# Tuning a nanobody against a bacterial ABM domain protein

The starting design was a 115-residue nanobody, modelled against a bacterial ABM domain-containing protein.

Target sequence: MEERITIACYKPKSGKAEALRQLMKTHLPTLKEQKLVTERASIMMEAKDGTILEVFEWKSQAAIDQAHSNPAVLKMWEKFGEVCEYIPIGKVEEAADLFSGFTPFI

Starting nanobody: QVQLVESGGALVQPGGSLRLSCAASGFPLSRGWTRWYRQAPGKEREWVAGMSDRRGTTSYEDSVKGRFTISRDDARNTVYLQMNSLKPEDTAVYYCNVFGNNFYWGQGTQVTVSS

In silico complex, binder last:
């Protein structure tokens, strides 16, 4: 099986939560435009500390690798770097609950 | 605190070679995506070469393929860019970049290719 599902966690920097929310709306569309992800819809959610979680499906490991050298994707990810940090899902407080619950992000 | 320090930039003749180094502290390079960028006078910074996390998969911008080689020494937490067959159009400030929990940049090192 070539497809890879990623859980990405974006912790907003101080004062940048709204900027992050706006950027999140561009993330999967940009990856789709670059033909790096499948047609599967992403699921986005918000933790109580404002961290946004995104579950989405890459076409393959090769597509993940290509994203890290794709100019359009890198330009987008540099903007994310101005407004958030990437953290492991294990550092999201809700991830320690038996059943993790999050607010839907739309 | 993450720090990236580039070195190795110099003036070289066309056809010459250079090896750039980027020593990292505060973040293990094998756990992030390491890149070299360059910026020529009056131009935007552009991606040149990259290396993935533990897998070490490399990639290159078309104009440098076959001439440049990125490598990493995990024990020294250092990434290198071996630059061969240098051309005047390779003249730029070269920057080390790490994509880990955030984007981190070095100060850059000047490479000048001139006869």
């Amino acid at each position: 099986m070539e497809e890879r599902i990623t859980i990405a966690c974006y912790k907003p920097k101080s004062g940048k939560a709204e900027a992050l929310r706006q950027l999140m709306k561009t993330h999967l569309p940009t990856l789709k435009e670059q033909k790096l992800v499948t047609e599967r819809a992403s699921i986005m959610m918000e933790a109580k500390d404002g961290t946004i979680l995104e579950v989405f499906e890459w076409k393959s490991q090769a597509a993940i690798d290509q994203a890290h050298s794709n100019p359009a994707v890198l330009k987008m990810w540099e903007k994310f770097g101005e407004v958030c940090e990437y953290i492991p899902i294990g550092k999201v407080e809700e991830a320690a609950d038996l059943f993790s619950g999050f607010t839907p992000f739309i | 605190q993450v720090q990236l320090v580039e070195s190795g930039g110099a003036l070289v003749q066309p056809g010459g070679s250079l090896r750039l180094s980027c020593a990292a502290s505060g973040f293990p390079l094998s756990r992030g995506w390491t890149r070299w960028y360059r910026q020529a006078p009056g131009k935007e910074r552009e991606w040149v070469a990259g290396m993935s996390d533990r897998r070490g998969t490399t990639s290159y911008e078309d104009s440098v393929k076959g001439r440049f080689t990125i490598s990493r020494d995990d024990a020294r937490n250092t990434v290198y860019l071996q630059m061969n067959s240098l051309k005047p159009e390779d003249t730029a400030v070269y920057y080390c970049n790490v994509f880990g929990n955030n984007f981190y940049w070095g100060q850059g090192t000047q490479v000048t290719v001139s006869s």

The nanobody sat on a helical surface and a neighbouring strand. With residues numbered sequentially rather than by an antibody scheme, its CDR1 Trp33 lay against target Asp65 and His68, while Arg35 hydrogen-bonded to that histidine. In CDR2, Arg55 touched target Gln61 and formed a salt bridge with Asp65. Framework Trp47 rested on target Ser69 and Leu74, and framework Tyr37 hydrogen-bonded to target Glu78. CDR3 covered target Trp77, and its Asn101 paired backbone to backbone with target Tyr86 on the strand.

All structures and outcomes here came from a structure prediction model, so real binding may differ. Each trial changed the best nanobody so far, called the parent, and was compared with it.

## Trial 1: Phe99→Met and Phe103→Met

Both changes were in CDR3. Phe99 had packed against target His68, Trp77 and Tyr86, and Phe103 against target Trp77 and Glu78.

Predicted binding was stronger, and this became the parent. Met99 kept the same partners, while Met103 kept Trp77. Elsewhere, Arg35 reached target Leu74, Asn102 hydrogen-bonded to target Lys13, and Trp105 settled against target Glu78. Methionine is hydrophobic but more flexible than phenylalanine, so the pair may have let the loop seat more closely.

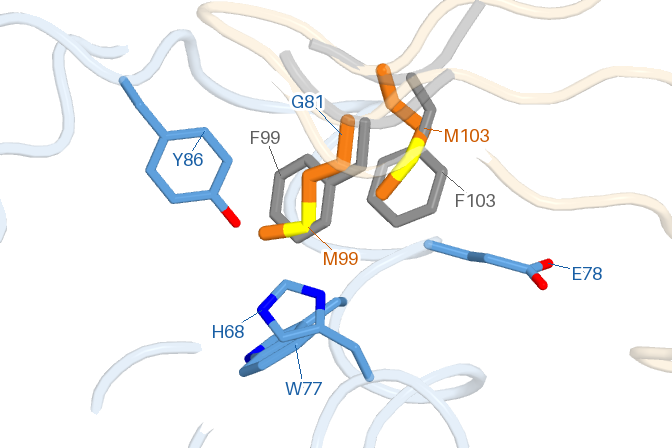
Phe99→Met and Phe103→Met near target His68, Trp77 and Tyr86, with old side chains in gray, new ones in orange and target residues in blue. Dashes in these pictures mark polar contacts in a single prediction; the text counts only contacts that most of the models share.

## Trial 2: Pro28→Thr and Arg35→Trp

In CDR1, Pro28 had no lasting contact with the target. Arg35 had hydrogen-bonded to target His68 and leaned on Leu74.

Predicted binding was essentially unchanged, so the parent stayed. Thr28 made no steady contact either. Trp35 packed against target His68 and Leu74 and hydrogen-bonded to the histidine's backbone. At target Glu78, a salt bridge from framework Arg45 replaced the hydrogen bond from Tyr37. The gains and losses may have cancelled.

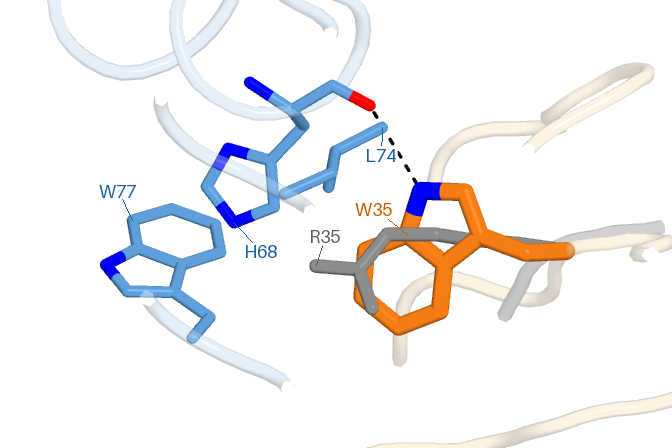
Arg35→Trp beside target His68, Leu74 and Trp77.

## Trial 3: Thr57→Leu and Ser59→Gly

These CDR2 residues sat at the rim, Thr57 grazing target Asp65 and Ser59 grazing target Ser69.

The variant underperformed in silico and was dropped. The model could not place it with confidence, leaving no reliable contacts to explain why. Glycine can loosen a backbone, but neither change could be blamed alone.

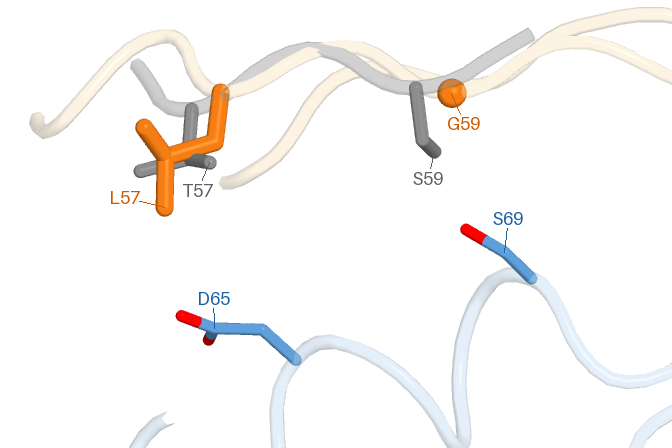
Thr57→Leu and Ser59→Gly with target Asp65 and Ser69.

## Trial 4: Gly100→Pro and Asn101→Leu

In CDR3, Gly100 had only brushed target Tyr86, whereas Asn101 had made the backbone hydrogen bond to it.

The pair was predicted to weaken binding greatly and was discarded. No dependable binding position emerged. Proline restricts backbone angles that glycine allows, so it may have bent the loop away from the strand, though leucine could also have contributed.

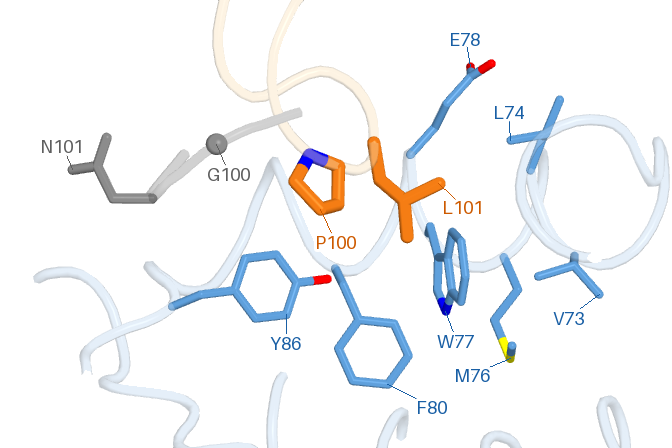
Gly100→Pro and Asn101→Leu overlaid on the parent's pose, with target Leu74, Trp77 and Tyr86.

## Trial 5: Arg35→Trp and Ser59→Gly

Arg35 in CDR1 had contacted target His68 and Leu74, and Ser59 in CDR2 had lightly touched target Ser69.

Together the changes were expected to hurt, and the parent stood. Trp35 made the same contacts as in trial 2, and Gly59 still grazed target Ser69. Comparison with that trial cast suspicion on glycine in this setting, although the contacts did not explain the decline.

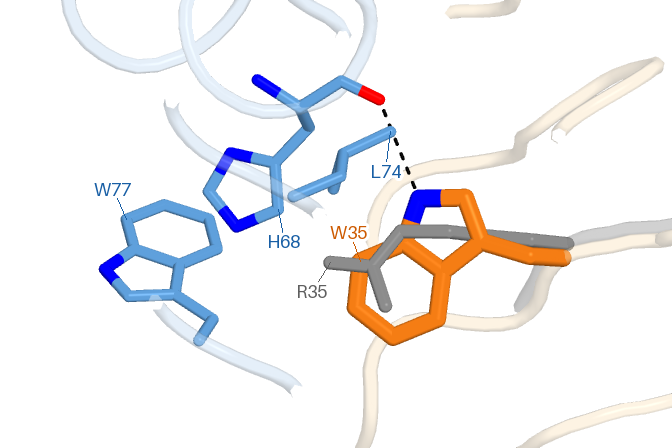
Arg35→Trp with target His68, Leu74 and Trp77.

## Trial 6: Trp33→Tyr, Gly100→Val and Asn102→Glu

Trp33 in CDR1 had covered target Asp65 and His68. In CDR3, Gly100 had skimmed target Tyr86, and Asn102 had hydrogen-bonded to target Lys13.

Predicted binding came out weaker, and nothing was kept. Tyr33 retained its packing and added a hydrogen bond to target Asp65, and Asn101 gained one to target Glu85. However, Val100 had no steady contact and Tyr37 lost target Glu78. Glu102 formed a salt bridge with target Lys13 but also sat near Glu85, where repulsion between like charges may have offset the benefit.

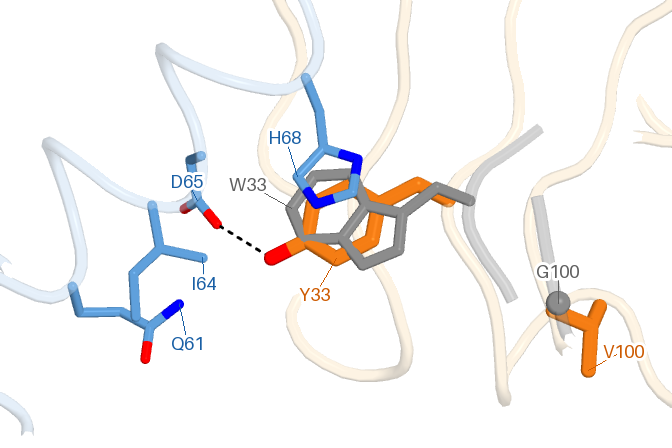
Trp33→Tyr and Gly100→Val, with target Gln61, Ile64, Asp65 and His68.

## Trial 7: Trp33→Leu and Met103→Lys

Trp33 in CDR1 had rested on target Asp65 and His68, and Met103 in CDR3 on target Trp77.

This design underperformed badly in silico and was set aside. Its placement was uncertain. Plausibly, leucine offered too little flat surface for the histidine, or lysine brought a charge to a spot that suited hydrophobic packing.

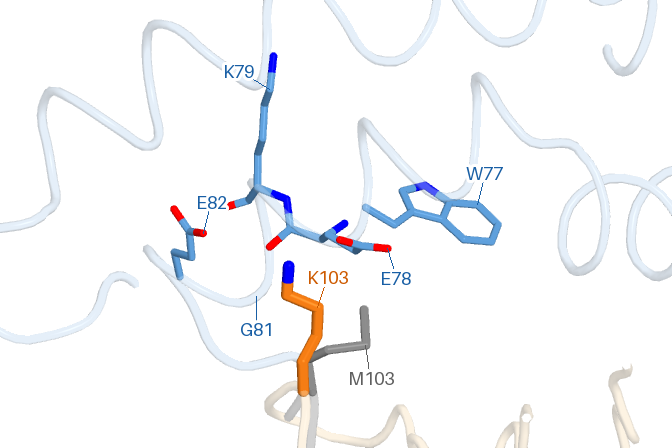
Met103→Lys overlaid on the parent's pose, near target Trp77, Glu78 and Gly81.

## Trial 8: Arg54→Gly, Met99→Phe and Met103→Phe

Arg54 in CDR2 had no steady partner. In CDR3, Met99 had touched target His68, Trp77 and Tyr86, and Met103 had touched Trp77.

The combination was predicted to weaken binding, so the parent remained. Gly54 stayed out of steady contact, the phenylalanines resumed their original packing, and Trp33 picked up target Ile64. The hydrogen bonds from Tyr37 to target Glu78 and from Asn102 to target Lys13 disappeared. This fitted trial 1's suggestion that the methionine pair seated CDR3 better, though Gly54 clouded the comparison.

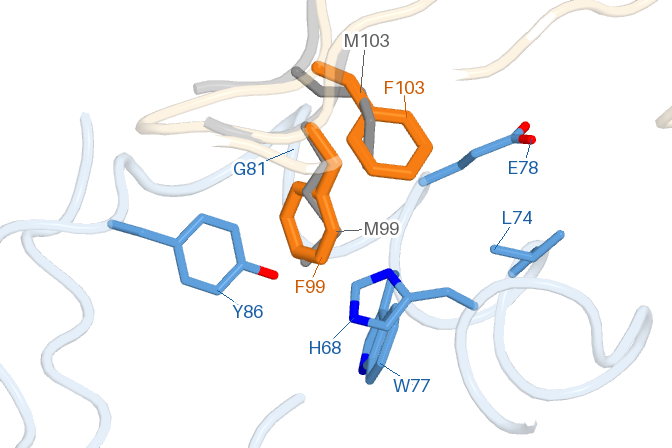
Met99→Phe and Met103→Phe among target His68, Trp77, Glu78 and Tyr86.

## Trial 9: Trp33→Pro and Arg35→Glu

Both CDR1 residues had engaged target His68, with Trp33 also touching target Asp65 and Arg35 touching target Leu74.

Predicted binding was far weaker, and the variant was dropped. The model found no convincing pose. Proline removed a broad ring, and glutamate brought negative charge toward a face already bearing Asp65 and Glu78. Either could have undone the grip around the histidine.

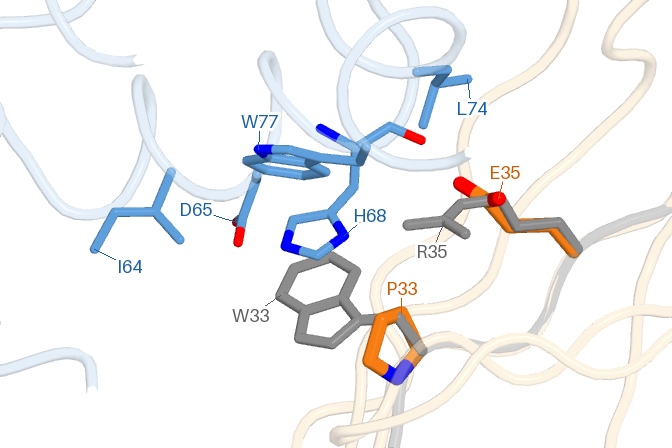
Trp33→Pro and Arg35→Glu overlaid on the parent's pose, with target Asp65, His68 and Leu74.

## Trial 10: Arg35→Trp and Thr57→Leu

Arg35 in CDR1 had contacted target His68 and Leu74, while Thr57 in CDR2 had scarcely reached target Asp65.

This variant outperformed the parent in silico and replaced it. Trp35 again packed on both target residues and hydrogen-bonded to the His68 backbone, and Arg45 again took over target Glu78 from Tyr37. Leu57 now packed against target Asp65. Neither change had brought a gain with earlier partners, so the benefit probably came from their combined coverage of the helical surface.

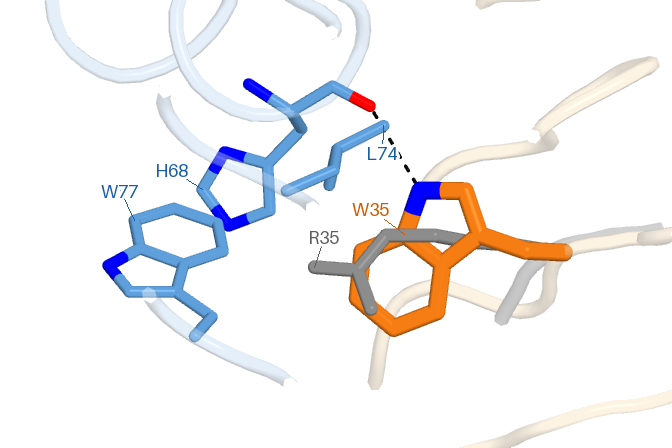
Arg35→Trp next to target His68, Leu74 and Trp77.

## Trial 11: Pro28→Thr, Ser30→Arg and Ser59→Gly

Pro28 and Ser30 in CDR1 had no persistent target contacts, and Ser59 in CDR2 had just brushed target Ser69.

The set was expected to help and became the parent. Thr28 and Arg30 made no steady contacts, and Gly59 still only grazed target Ser69, but Trp47 gained packing on target Pro71. A small shift in seating was possible, though no single change could be credited. Gly59 had appeared in two poorer variants, so its effect seemed to depend on the accompanying changes.

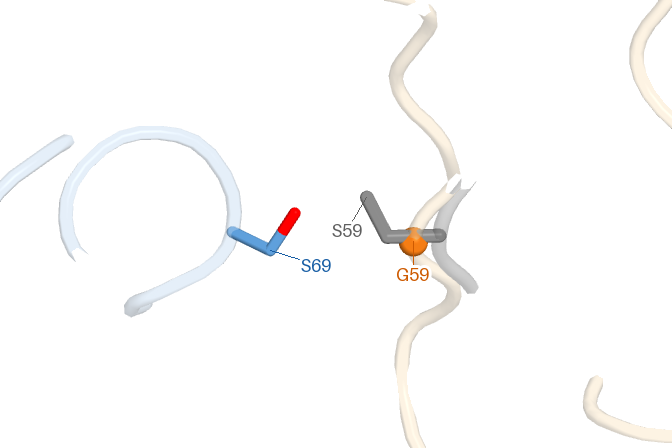
Ser59→Gly beside target Ser69.

## Trial 12: Gly100→Trp and Met103→Glu

In this parent's CDR3, Gly100 lightly touched target Tyr86, and Met103 lay against target Gly81.

The changes were expected to hurt severely and were not kept. No trustworthy pose was found. Tryptophan may have been too bulky for the loop, and glutamate may have been repelled by the target's nearby Glu78 and Glu82.

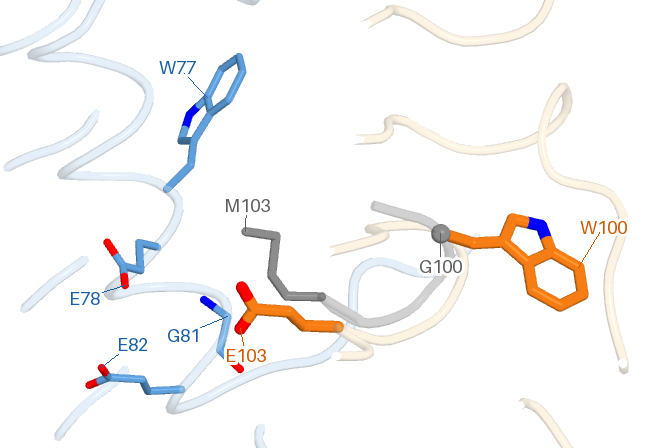
Gly100→Trp and Met103→Glu with target Trp77, Glu78, Gly81 and Glu82.

## Trial 13: Trp35→Arg, Met99→Phe and Asn102→Asp

Trp35 in CDR1 had held target His68 and Leu74. In CDR3, Met99 had packed on target Trp77 and Tyr86, and Asn102 had hydrogen-bonded to target Lys13.

Predicted binding fell sharply, leaving the parent in place. The variant could not be positioned reliably. Arg35 and Phe99 had both allowed a pose before, so an acid near target Glu85 was a suspect, but the reversions may also have mattered.

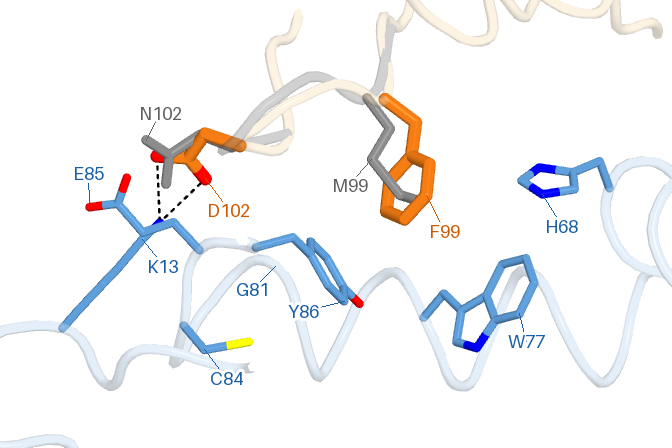
Asn102→Asp and Met99→Phe with target Lys13, Trp77, Glu85 and Tyr86.

## Trial 14: Leu57→Tyr and Gly59→Ala

In CDR2, Leu57 had packed against target Asp65, and Gly59 had skimmed target Ser69.

The design fell far short of the parent in silico and was discarded. Tyr57 lost target Asp65 and, like Ala59, only brushed target Ser69. The long, rigid ring may not have fitted where leucine had, although alanine's share was unknown.

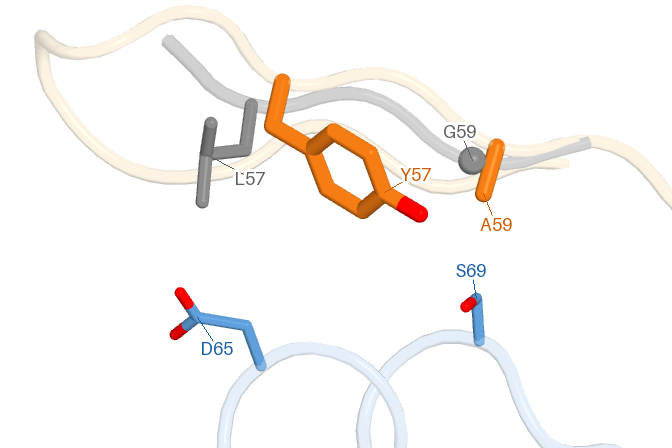
Leu57→Tyr and Gly59→Ala with target Asp65 and Ser69.

## Trial 15: Leu57→Gln and Asn102→Thr

Leu57 in CDR2 had rested on target Asp65, and Asn102 in CDR3 had hydrogen-bonded to target Lys13.

Much weaker binding was predicted, so the parent stayed. Gln57 made only glancing contact with target Asp65. Thr102 brushed target Lys13, Gly81, Cys84 and Glu85 without the hydrogen bond. Two well-defined interactions had become faint ones, which probably explained the loss.

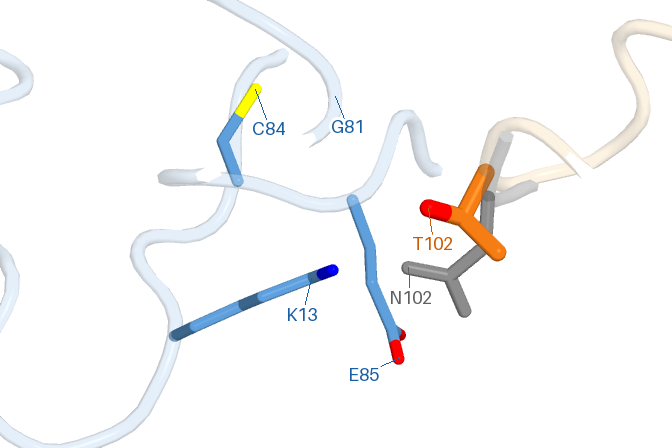
Asn102→Thr near target Lys13, Gly81, Cys84 and Glu85.

## Trial 16: Trp35→Arg and Leu57→Thr

These changes reversed trial 10. Trp35 in CDR1 had engaged target His68 and Leu74, and Leu57 in CDR2 had engaged target Asp65.

The reversal was predicted to weaken binding substantially and was rejected. Arg35 regained its old contacts and Tyr37 recovered target Glu78, but Thr57 hardly reached target Asp65 and Trp47 lost target Pro71. This supported the value of Trp35 and Leu57 as a pair, and suggested that trial 11's gain relied on them.

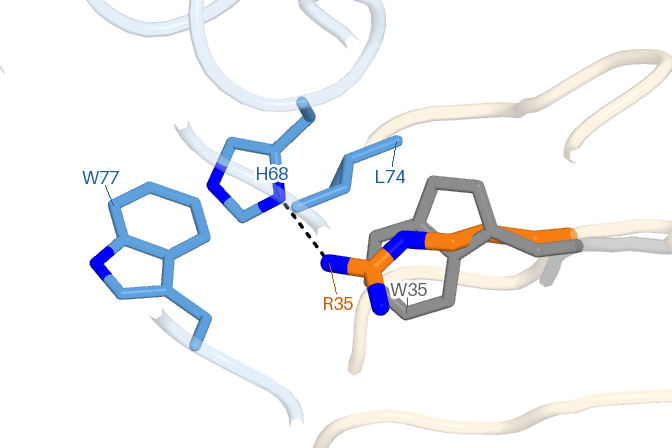
Trp35→Arg with target His68, Leu74 and Trp77.

## The best design and what the target wants

The best design came from trial 11. It carried Pro28→Thr, Ser30→Arg, Arg35→Trp, Thr57→Leu, Ser59→Gly, Phe99→Met and Phe103→Met. Its interface was modelled with confidence, and its predicted binding was far stronger than the starting design's.

Final nanobody: QVQLVESGGALVQPGGSLRLSCAASGFTLRRGWTWWYRQAPGKEREWVAGMSDRRGLTGYEDSVKGRFTISRDDARNTVYLQMNSLKPEDTAVYYCNVMGNNMYWGQGTQVTVSS

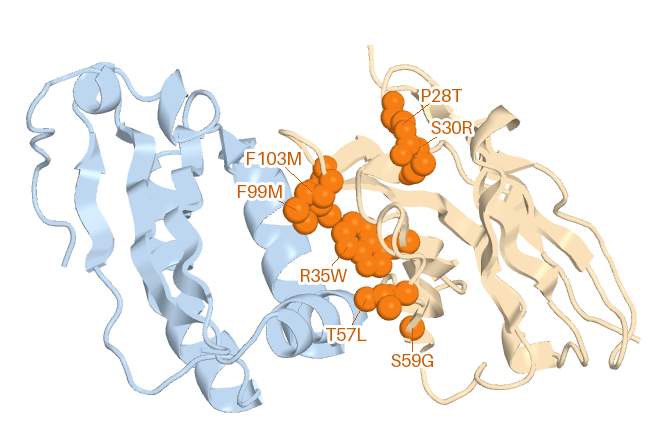
The whole final complex, with the target in pale blue, the nanobody in pale orange and side chains that differ from the start as orange spheres.

On the helical surface, the predictions favored broad packing: binder Trp33 over target Asp65 and His68, Trp35 over His68 and Leu74, and Trp47 over Ser69, Pro71 and Leu74. They also favored the medium-sized, hydrophobic Leu57 against target Asp65, in partnership with Trp35. Salt bridges flanked this patch, joining binder Arg55, Arg45 and Glu44 to target Asp65, Glu78 and Lys75, respectively, though those binder positions were never varied.

In CDR3, the predictions favored flexible hydrophobic side chains, with Met99 on target Trp77 and Tyr86 and Met103 on target Gly81. Beside them, they favored a small Gly100 and neutral hydrogen-bonding residues: Asn101 for target Glu85 and the Tyr86 backbone, and Asn102 for target Lys13.

The predictions disfavored variants that shrank Trp33, replaced Gly100, charged position 103, put an acid at 35 or 102, or exchanged Leu57 for a polar or aromatic residue. Because changes always came in groups, these are cautions about combinations rather than verdicts on single residues.